Designing a nanobody against a bacterial DinB-like protein

Our target is a bacterial DinB-like domain-containing protein: MDPRLKRLQEEVASAIAAVPPERWHSGPPGKWCAAEILEHLYLTYTGTMKGLERMTAAGKPLAMSATWAQRGRFLVVLGLGWMPSGREAPAMALPRGLPPEKVLAEIGVKIREMDECIRRCEEKFGAKTKLLDHPILGPLTGTQWRKFHLVHGRHHAKQIRRRGELGER

Our starting binder is this nanobody: QLQLVESGGGLVQPGGSLRLSCEASGFTVSDRLMYWYRQAPGKQRELVAFIVSNGFTHYADSVKGRFTISRDNAKNTVYLQMNSLRPEDTAIYYCVTTEYKNKKTKAYWGKGTPVTVSS

Co-folded model of the target and the binder:
């Protein structure tokens, strides 16, 4: 498995482990609790695989030209490793209240399956080919998708840890 | 009703070993996320290890390579094998499980078993 996604598995597991289970559903009004953030990550990985499956079924990459705003965010996120705050998640990645034990049991496997899915797309279309559009960052290669997920995962891992510290922020 | 009973704590010299046991009733340990937590005097509770229903395990950095969480499904029991014990491992060790109902997680804690590591 790609080293970035192996690191992602470890950092996600470590983050939720730092939160006592009785605090998993605590948090500030209007913000996700630790369990919801974990579920968001799980749905994000599943959603990436579904997008790649649609691309594979189409027989060609589903990537478009990046807008100027996407190019700027691409440089910040992938170049600097920094996730902007305040962006809304796509509907498919919104938490629905899945059991946290199910999410935790499956999220590591989903990260590995996502890596395998990316690898198969790279083998079929080329490692430098833009495979699929990210709604915020624009078209990404397989390597860029992996880097995005690590940056995004680290951002949310920090949020999960903060929910465990005080339960009020 | 869910119950967790820890045993196996005691006094041990540095470098020694202990095996903690947690016998569960009212549920099946292989169907659940099972944890070991510890609390040293004057400290907050901290995670030691957990095991998920599919067998995935996680360890706190302070115990990696020295402690092993496992389970015996026939005995409905979770274990913590503690090797190369250090004085900083002195704590009360708690077996924990969680129940998810009505979109909330409820934690169930055992009474704890004390471990003292001193010369």
């Amino acid at each position: 498995m790609d080293p970035r996604l192996k690191r992602l598995q470890e950092e996600v597991a470590s983050a939720i482990a730092a939160v006592p289970p009785e605090r998993w559903h605590s948090g500030p009004p209007g913000k996700w609790c630790a369990a919801e953030i974990l579920e968001h990550l799980y749905l994000t990985y599943t959603g990436t695989m579904k997008g790649l499956e649609r691309m594979t079924a189409a027989g060609k990459p589903l990537a478009m030209s990046a807008t100027w705003a996407q190019r700027g965010r691409f440089l910040v996120v992938l170049g600097l490793g920094w996730m902007p705050s305040g962006r809304e998640a796509p509907a498919m990645a919104l938490p629905r209240g899945l059991p946290p034990e199910k999410v935790l049991a499956e999220i590591g496997v989903k990260i590995r399956e996502m890596d395998e899915c990316i690898r198969r797309c790279e083998e079929k279309f080329g490692a430098k080919t833009k495979l699929l559009d990210h709604p915020i960052l624009g078209p990404l290669t397989g390597t860029q998708w992996r880097k995005f997920h690590l940056v995004h995962g680290r951002h949310h891992a920090k949020q999960i840890r903060r929910r465990g510290e005080l339960g009020e922020r | 009703q869910l119950q967790l009973v820890e045993s196996g704590g005691g006094l041990v010299q540095p470098g020694g070993s202990l095996r903690l046991s947690c016998e569960a009733s009212g549920f099946t340990v292989s169907d659940r996320l099972m944890y070991w937590y510890r609390q040293a005097p004057g400290k907050q509770r901290e995670l030691v290890a957990f095991i998920v229903s599919n067998g995935f395990t996680h360890y706190a950095d302070s115990v990696k390579g020295r402690f092993t969480i496992s389970r015996d499904n026939a005995k409905n029991t979770v274990y913590l094998q503690m090797n190369s014990l250090r004085p900083e491992d002195t704590a009360i060790y708690y077996c924990v499980t969680t129940e998810y109902k009505n979109k909330k997680t409820k934690a169930y804690w055992g009474k704890g078993t004390p471990v003292t590591v001193s010369s």

The site spans the target's helical residues A13, S14 and A17, a stretch from P21 to H25, and a loop around G97 that leads into a helix carrying E101, L104 and A105. Numbering is sequential along each chain, with no antibody scheme. All structures and binding outcomes here are computed predictions, and none comes from an experiment. Mutations are always in the binder, and each design is compared with the best so far, which we call the baseline.

We begin with Y35F, and predicted binding is much stronger. In CDR1, either ring rests against the target's P21 and W24. Only a hydroxyl is removed, which suggests that this nonpolar patch is a costly place to bury one. This becomes our baseline.

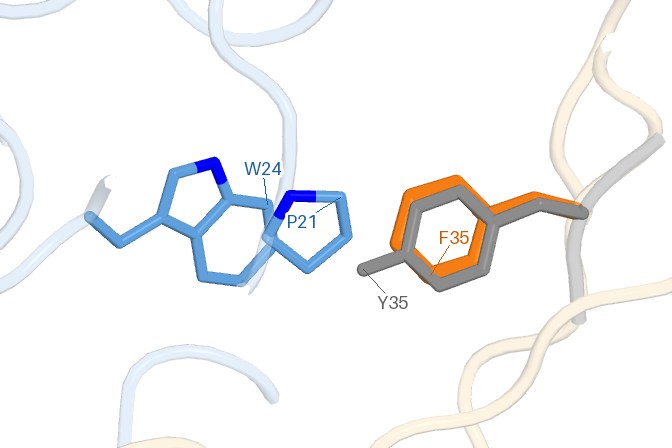
Y35F is shown beside target P21 and W24, with the old side chain gray, the new one orange and target residues blue. Here and below, any dashes link polar atoms that lie close in one sampled model; some don't hold up in repeat predictions, and the text doesn't count them.

Next, D31E/R32K/T98I leaves predicted binding about the same. Position 31 stays peripheral, K32 forms a salt bridge with the target's E101, and I98 in CDR3 extends its reach from target P21 to W24 and E101. Extra contacts need not add up to a gain, and we keep the baseline.

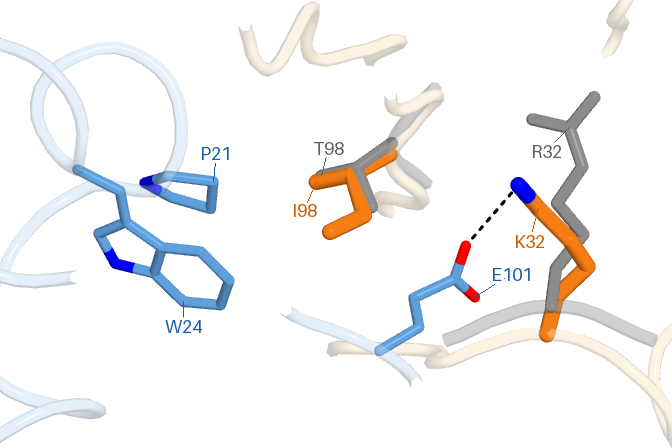
T98I and R32K are shown with target P21, W24 and E101.

With T98V/Y100H/A107R, the predicted effect is strongly negative. All three lie in CDR3, where Y100 had rested against the target's H25, L98, P99 and P100. Shrinking that ring may matter, but the variant cannot be placed reliably, so its contacts are unknown.

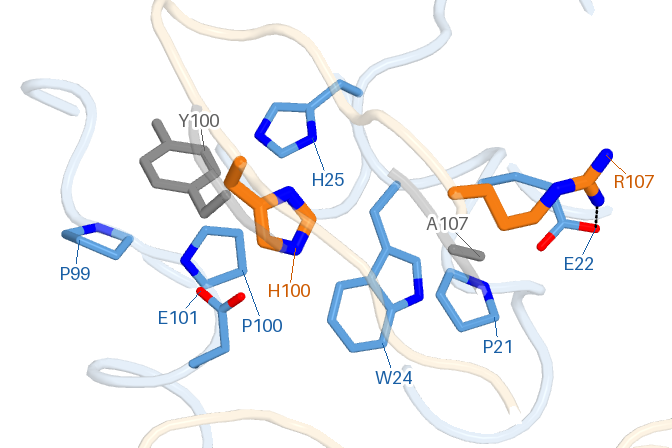
Y100H and A107R appear among target residues including E22, H25 and P100.

R32N/L33Y/Y100V makes predicted binding much weaker, again without a trustworthy bound structure. The binder's L33 had nestled against target W24, E101 and L104. Tyrosine might crowd that spot, while valine might be too short at position 100, but we cannot separate these effects.

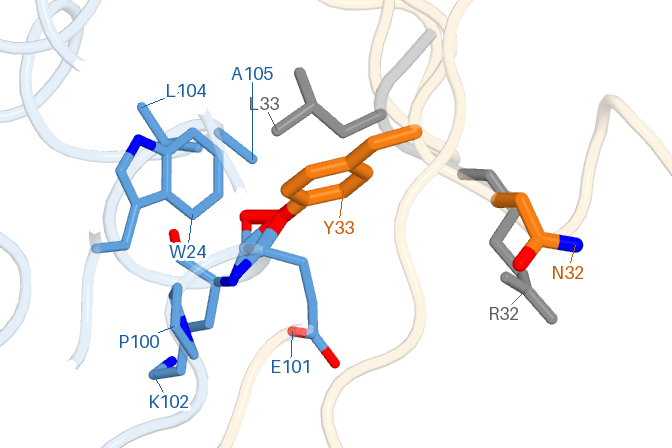
L33Y and R32N are drawn near target W24, E101 and L104.

In CDR2, S53Y/N54I/H58F has a negative predicted effect. Y53 leans on the target's A105, and F58 adds target A17 to its contacts with A13 and S14. However, isoleucine cannot make N54's hydrogen bond to the A105 backbone, and the binder's L33 loses its backbone bond to target E101. Those losses may outweigh the added packing.

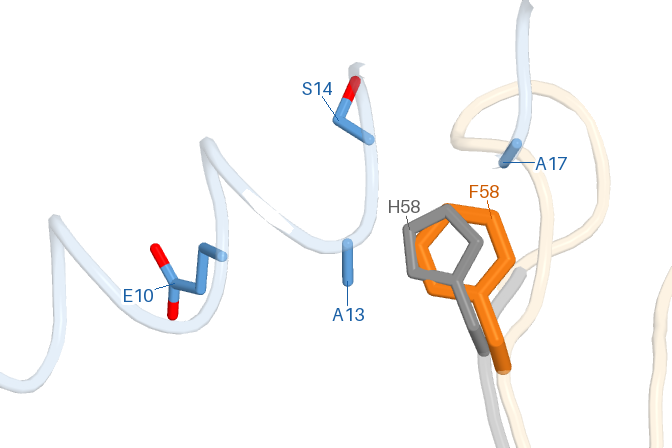
H58F is shown against target A13, S14 and A17.

For R32K/V52T/S53K, predicted binding is stronger. K32 makes a salt bridge to the target's E101, which arginine only grazed. T52 keeps valine's contacts with target L104 and A105, and position 53 remains marginal. Nearby, the binder's F50 meets L104 and T98 hydrogen-bonds to E101, although L33 loses its backbone bond. The same salt bridge came earlier without a gain, so we cannot credit it alone. All three mutations enter the baseline.

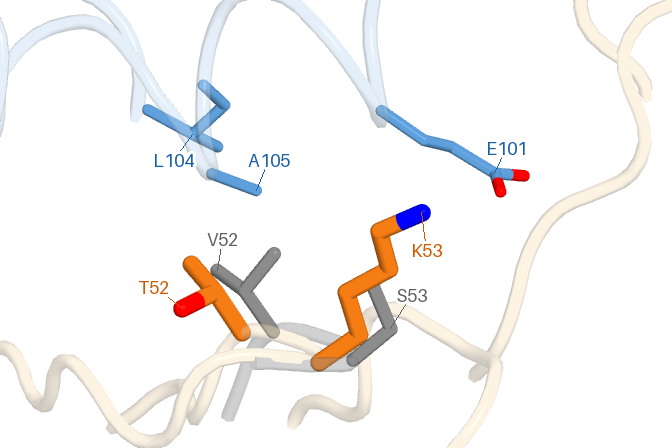
V52T and S53K appear with target E101, L104 and A105.

Y100F is essentially neutral for predicted binding. The ring still covers the target's H25, L98, P99 and P100, while the hydrogen bond to the G97 backbone disappears. That bond seems dispensable, though the baseline retains tyrosine.

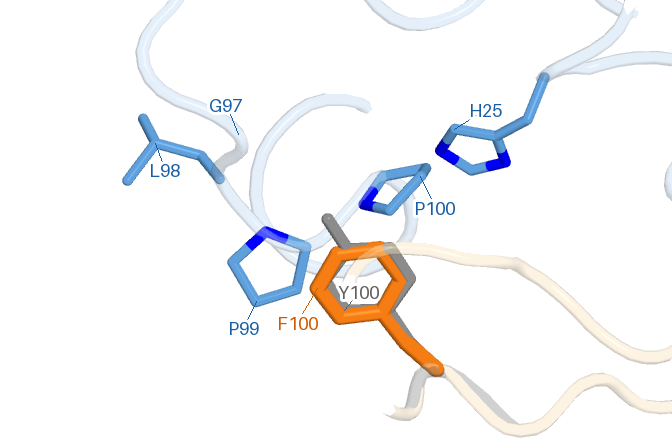
Y100F is drawn beside target H25 and G97 through P100.

Now take T52W/H58L/K104S, where predicted binding is far weaker. W52 shifts from the target's L104 toward E101, L58 keeps target A13 but loses S14, and binder position 104 remains at the fringe. The K32 salt bridge and some packing by the binder's L33 and F50 also go, perhaps because the bulky tryptophan disturbs the fit.

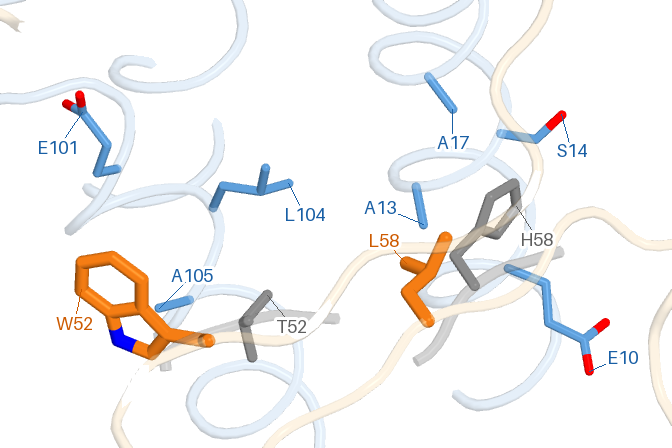
T52W and H58L are shown with target A13, S14, E101, L104 and A105.

The predicted effect of F50A/H58R/A107Y is strongly negative. Alanine removes the ring that lay against the target's A17 and L104, and arginine introduces a long, charged chain where histidine met A13 and S14. Either could hurt, but the variant's placement is too uncertain to tell.

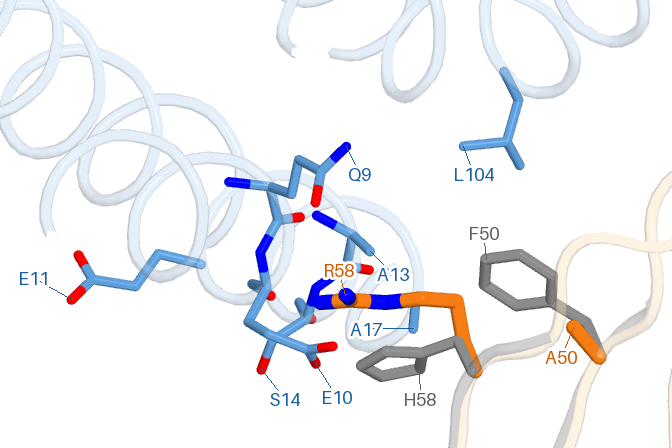
H58R and F50A are shown near target A13, S14, A17 and L104, with the variant laid onto the earlier design's pose.

F56V/H58R/Y100L gives much weaker predicted binding. V56 loses the ring's contact with the target's A13, and R58 leaves A13 and S14. L100 keeps the target's P99 and P100 but lets go of H25, G97 and L98. Losing three aromatic side chains plausibly loosens both ends of the interface.

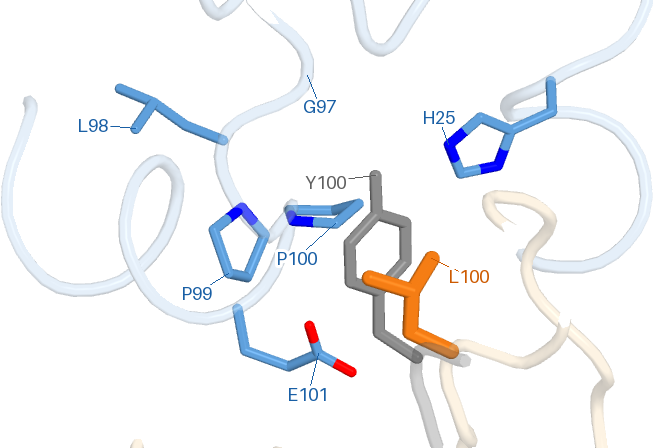
Y100L appears beside target H25 and G97 through E101.

With K53S/H58Y/E99L, the predicted effect is positive. Y58 covers the target's A17 as well as A13 and S14. Position 53 still only brushes target A105, and L99 has no lasting contact, whereas glutamate had skimmed target E101. The broader ring may help, as may removing a negative charge near E101. We carry all three forward as the baseline.

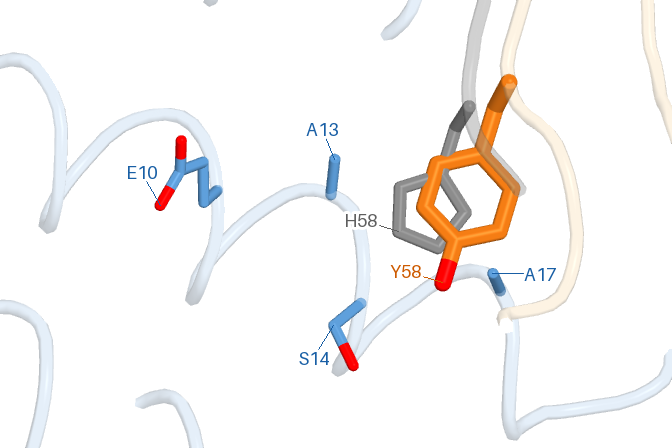
H58Y is drawn with target A13, S14 and A17.

L33I/F35Y/T105I weakens predicted binding sharply. Binder positions 33 and 35 both lose the target's W24, and I33 only skims E101 and L104. I105 gains packing but cannot make threonine's side-chain hydrogen bond to target H25. The result fits our earlier reading of the hydroxyl at position 35, though all three mutations may contribute.

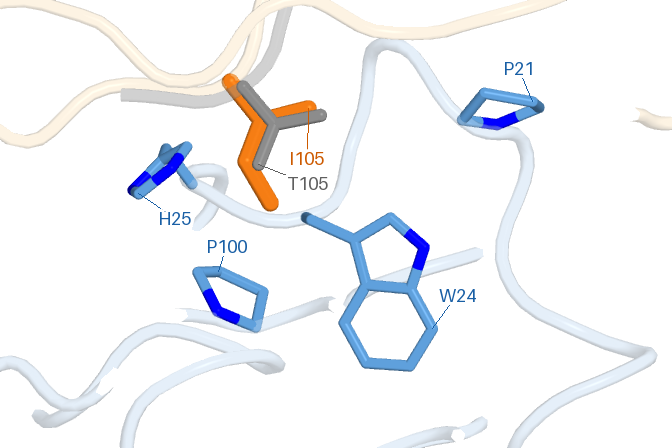
T105I is shown among target P21, W24, H25 and P100.

Y58V, on its own, has a large negative predicted effect. Valine reaches only the target's A13, giving up S14 and A17, and far away the binder's W109 loses target E22. A short, branched side chain apparently cannot span this helix surface as a ring does.

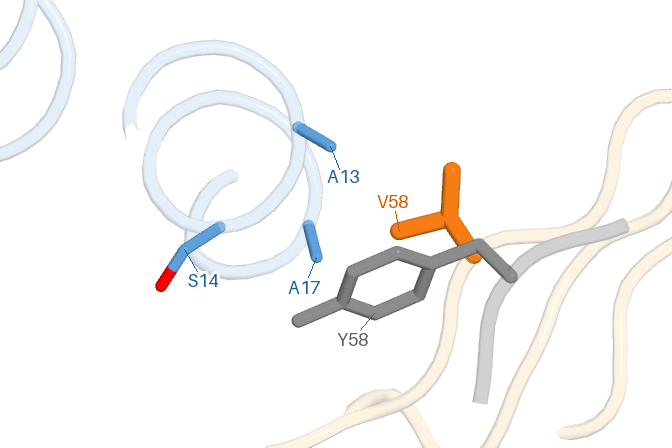
Y58V appears against target A13, S14 and A17.

For K32R/L33I/T105I, predicted binding is much weaker. R32 loses the salt bridge to the target's E101, and I33 keeps its packing but loses its backbone bond to that residue. I105 gives up both hydrogen bonds to target H25. Since F35 is untouched here, the lost polar contacts are a plausible explanation.

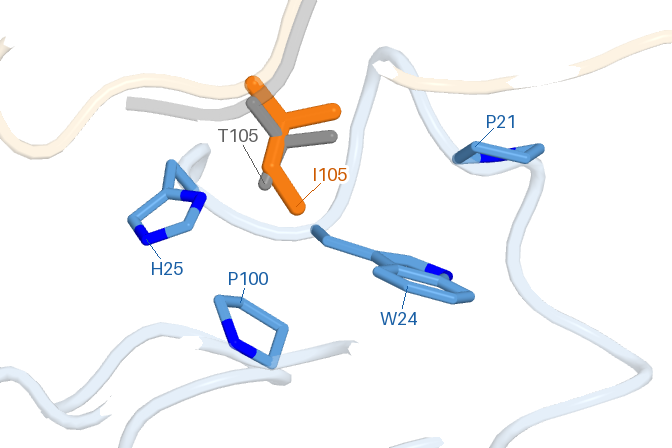
T105I is drawn with target P21, W24, H25 and P100.

K32R/F35Y/Y58H restores three starting residues, and the predicted effect is strongly negative. R32 loses the salt bridge, and Y35 loses the target's W24. H58 still reaches target A13, S14 and A17, so the contacts point toward CDR1 without isolating a cause.

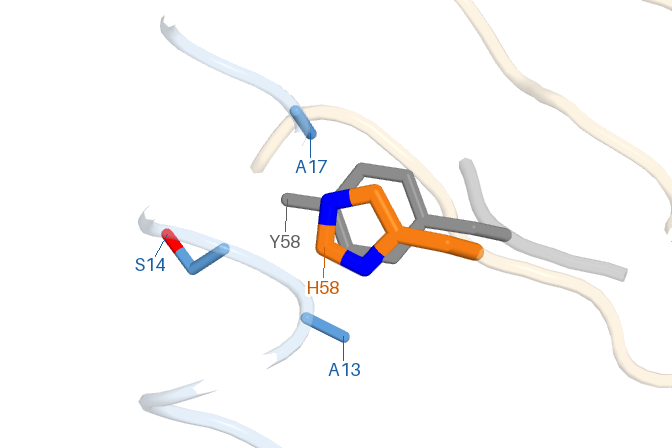
Y58H is shown beside target A13, S14 and A17.

After Y58F, predicted binding hardly changes, and the baseline stays. Phenylalanine covers the target's A13, S14 and A17 just as tyrosine does. Set beside the valine result, this suggests that the ring matters and its hydroxyl adds little.

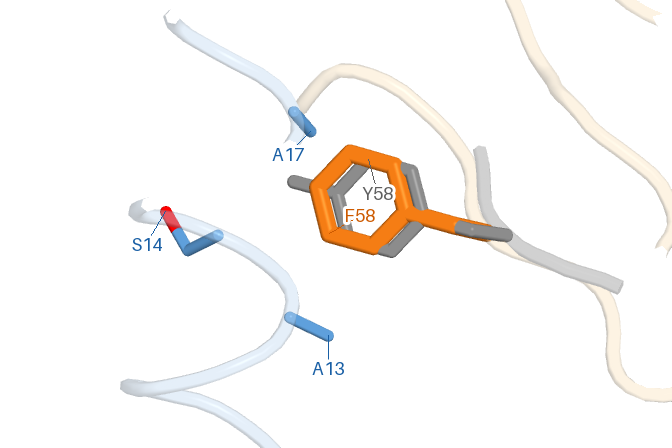
Y58F is drawn against target A13, S14 and A17.

T52R makes predicted binding far weaker. Arginine keeps contact with the target's A105, but trades packing against L104 for a hydrogen bond to its backbone. That bond probably cannot repay the cost of fitting a long, charged chain where a compact one sat.

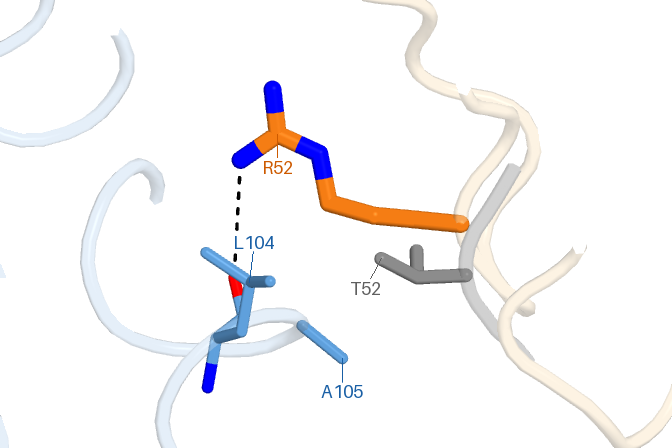
T52R appears with target L104 and A105.

K32Y/Y100W/K104F has a negative predicted effect. The binder's F104 gains contact with target H25, but Y32 forfeits the salt bridge to E101, and W100 loses target L98 and the bond to G97. The added aromatic surface seems not to make up for these losses.

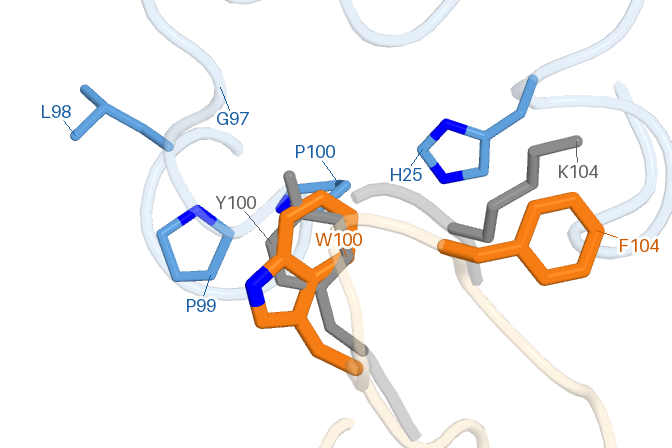
Y100W and K104F are shown with target H25 and G97 through P100.

The best design overall is therefore the baseline established by K53S/H58Y/E99L. It differs from the start by R32K/Y35F/V52T/H58Y/E99L, with position 53 back at serine, and its predicted binding is much stronger than where we began.

Here is its sequence: QLQLVESGGGLVQPGGSLRLSCEASGFTVSDKLMFWYRQAPGKQRELVAFITSNGFTYYADSVKGRFTISRDNAKNTVYLQMNSLRPEDTAIYYCVTTLYKNKKTKAYWGKGTPVTVSS

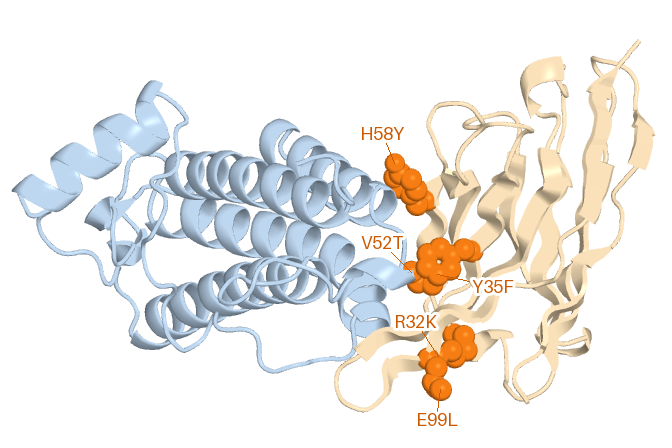
The whole final complex has the target in pale blue, the binder in pale orange and the side chains that differ from the start as orange spheres.

So what does this target want from a binder? The single mutations give the clearest answers. The predictions favor phenylalanine at binder position 35 against the target's P21 and W24, tyrosine or phenylalanine at 58 across target A13, S14 and A17, and a compact residue such as threonine at 52 beside target L104 and A105. At binder position 100, tyrosine and phenylalanine serve about equally against target H25 and L98 through P100.

With less certainty, because they changed in groups, the predictions favor keeping the binder's L33, F50 and F56 for packing, and K32, N54 and T105 for polar contacts with the target's E101, A105 backbone and H25, respectively. They disfavor a hydroxyl on the ring at 35, a long or bulky side chain at 52 and a small one at 58, and they suggest caution about trading those polar contacts for more hydrophobic surface.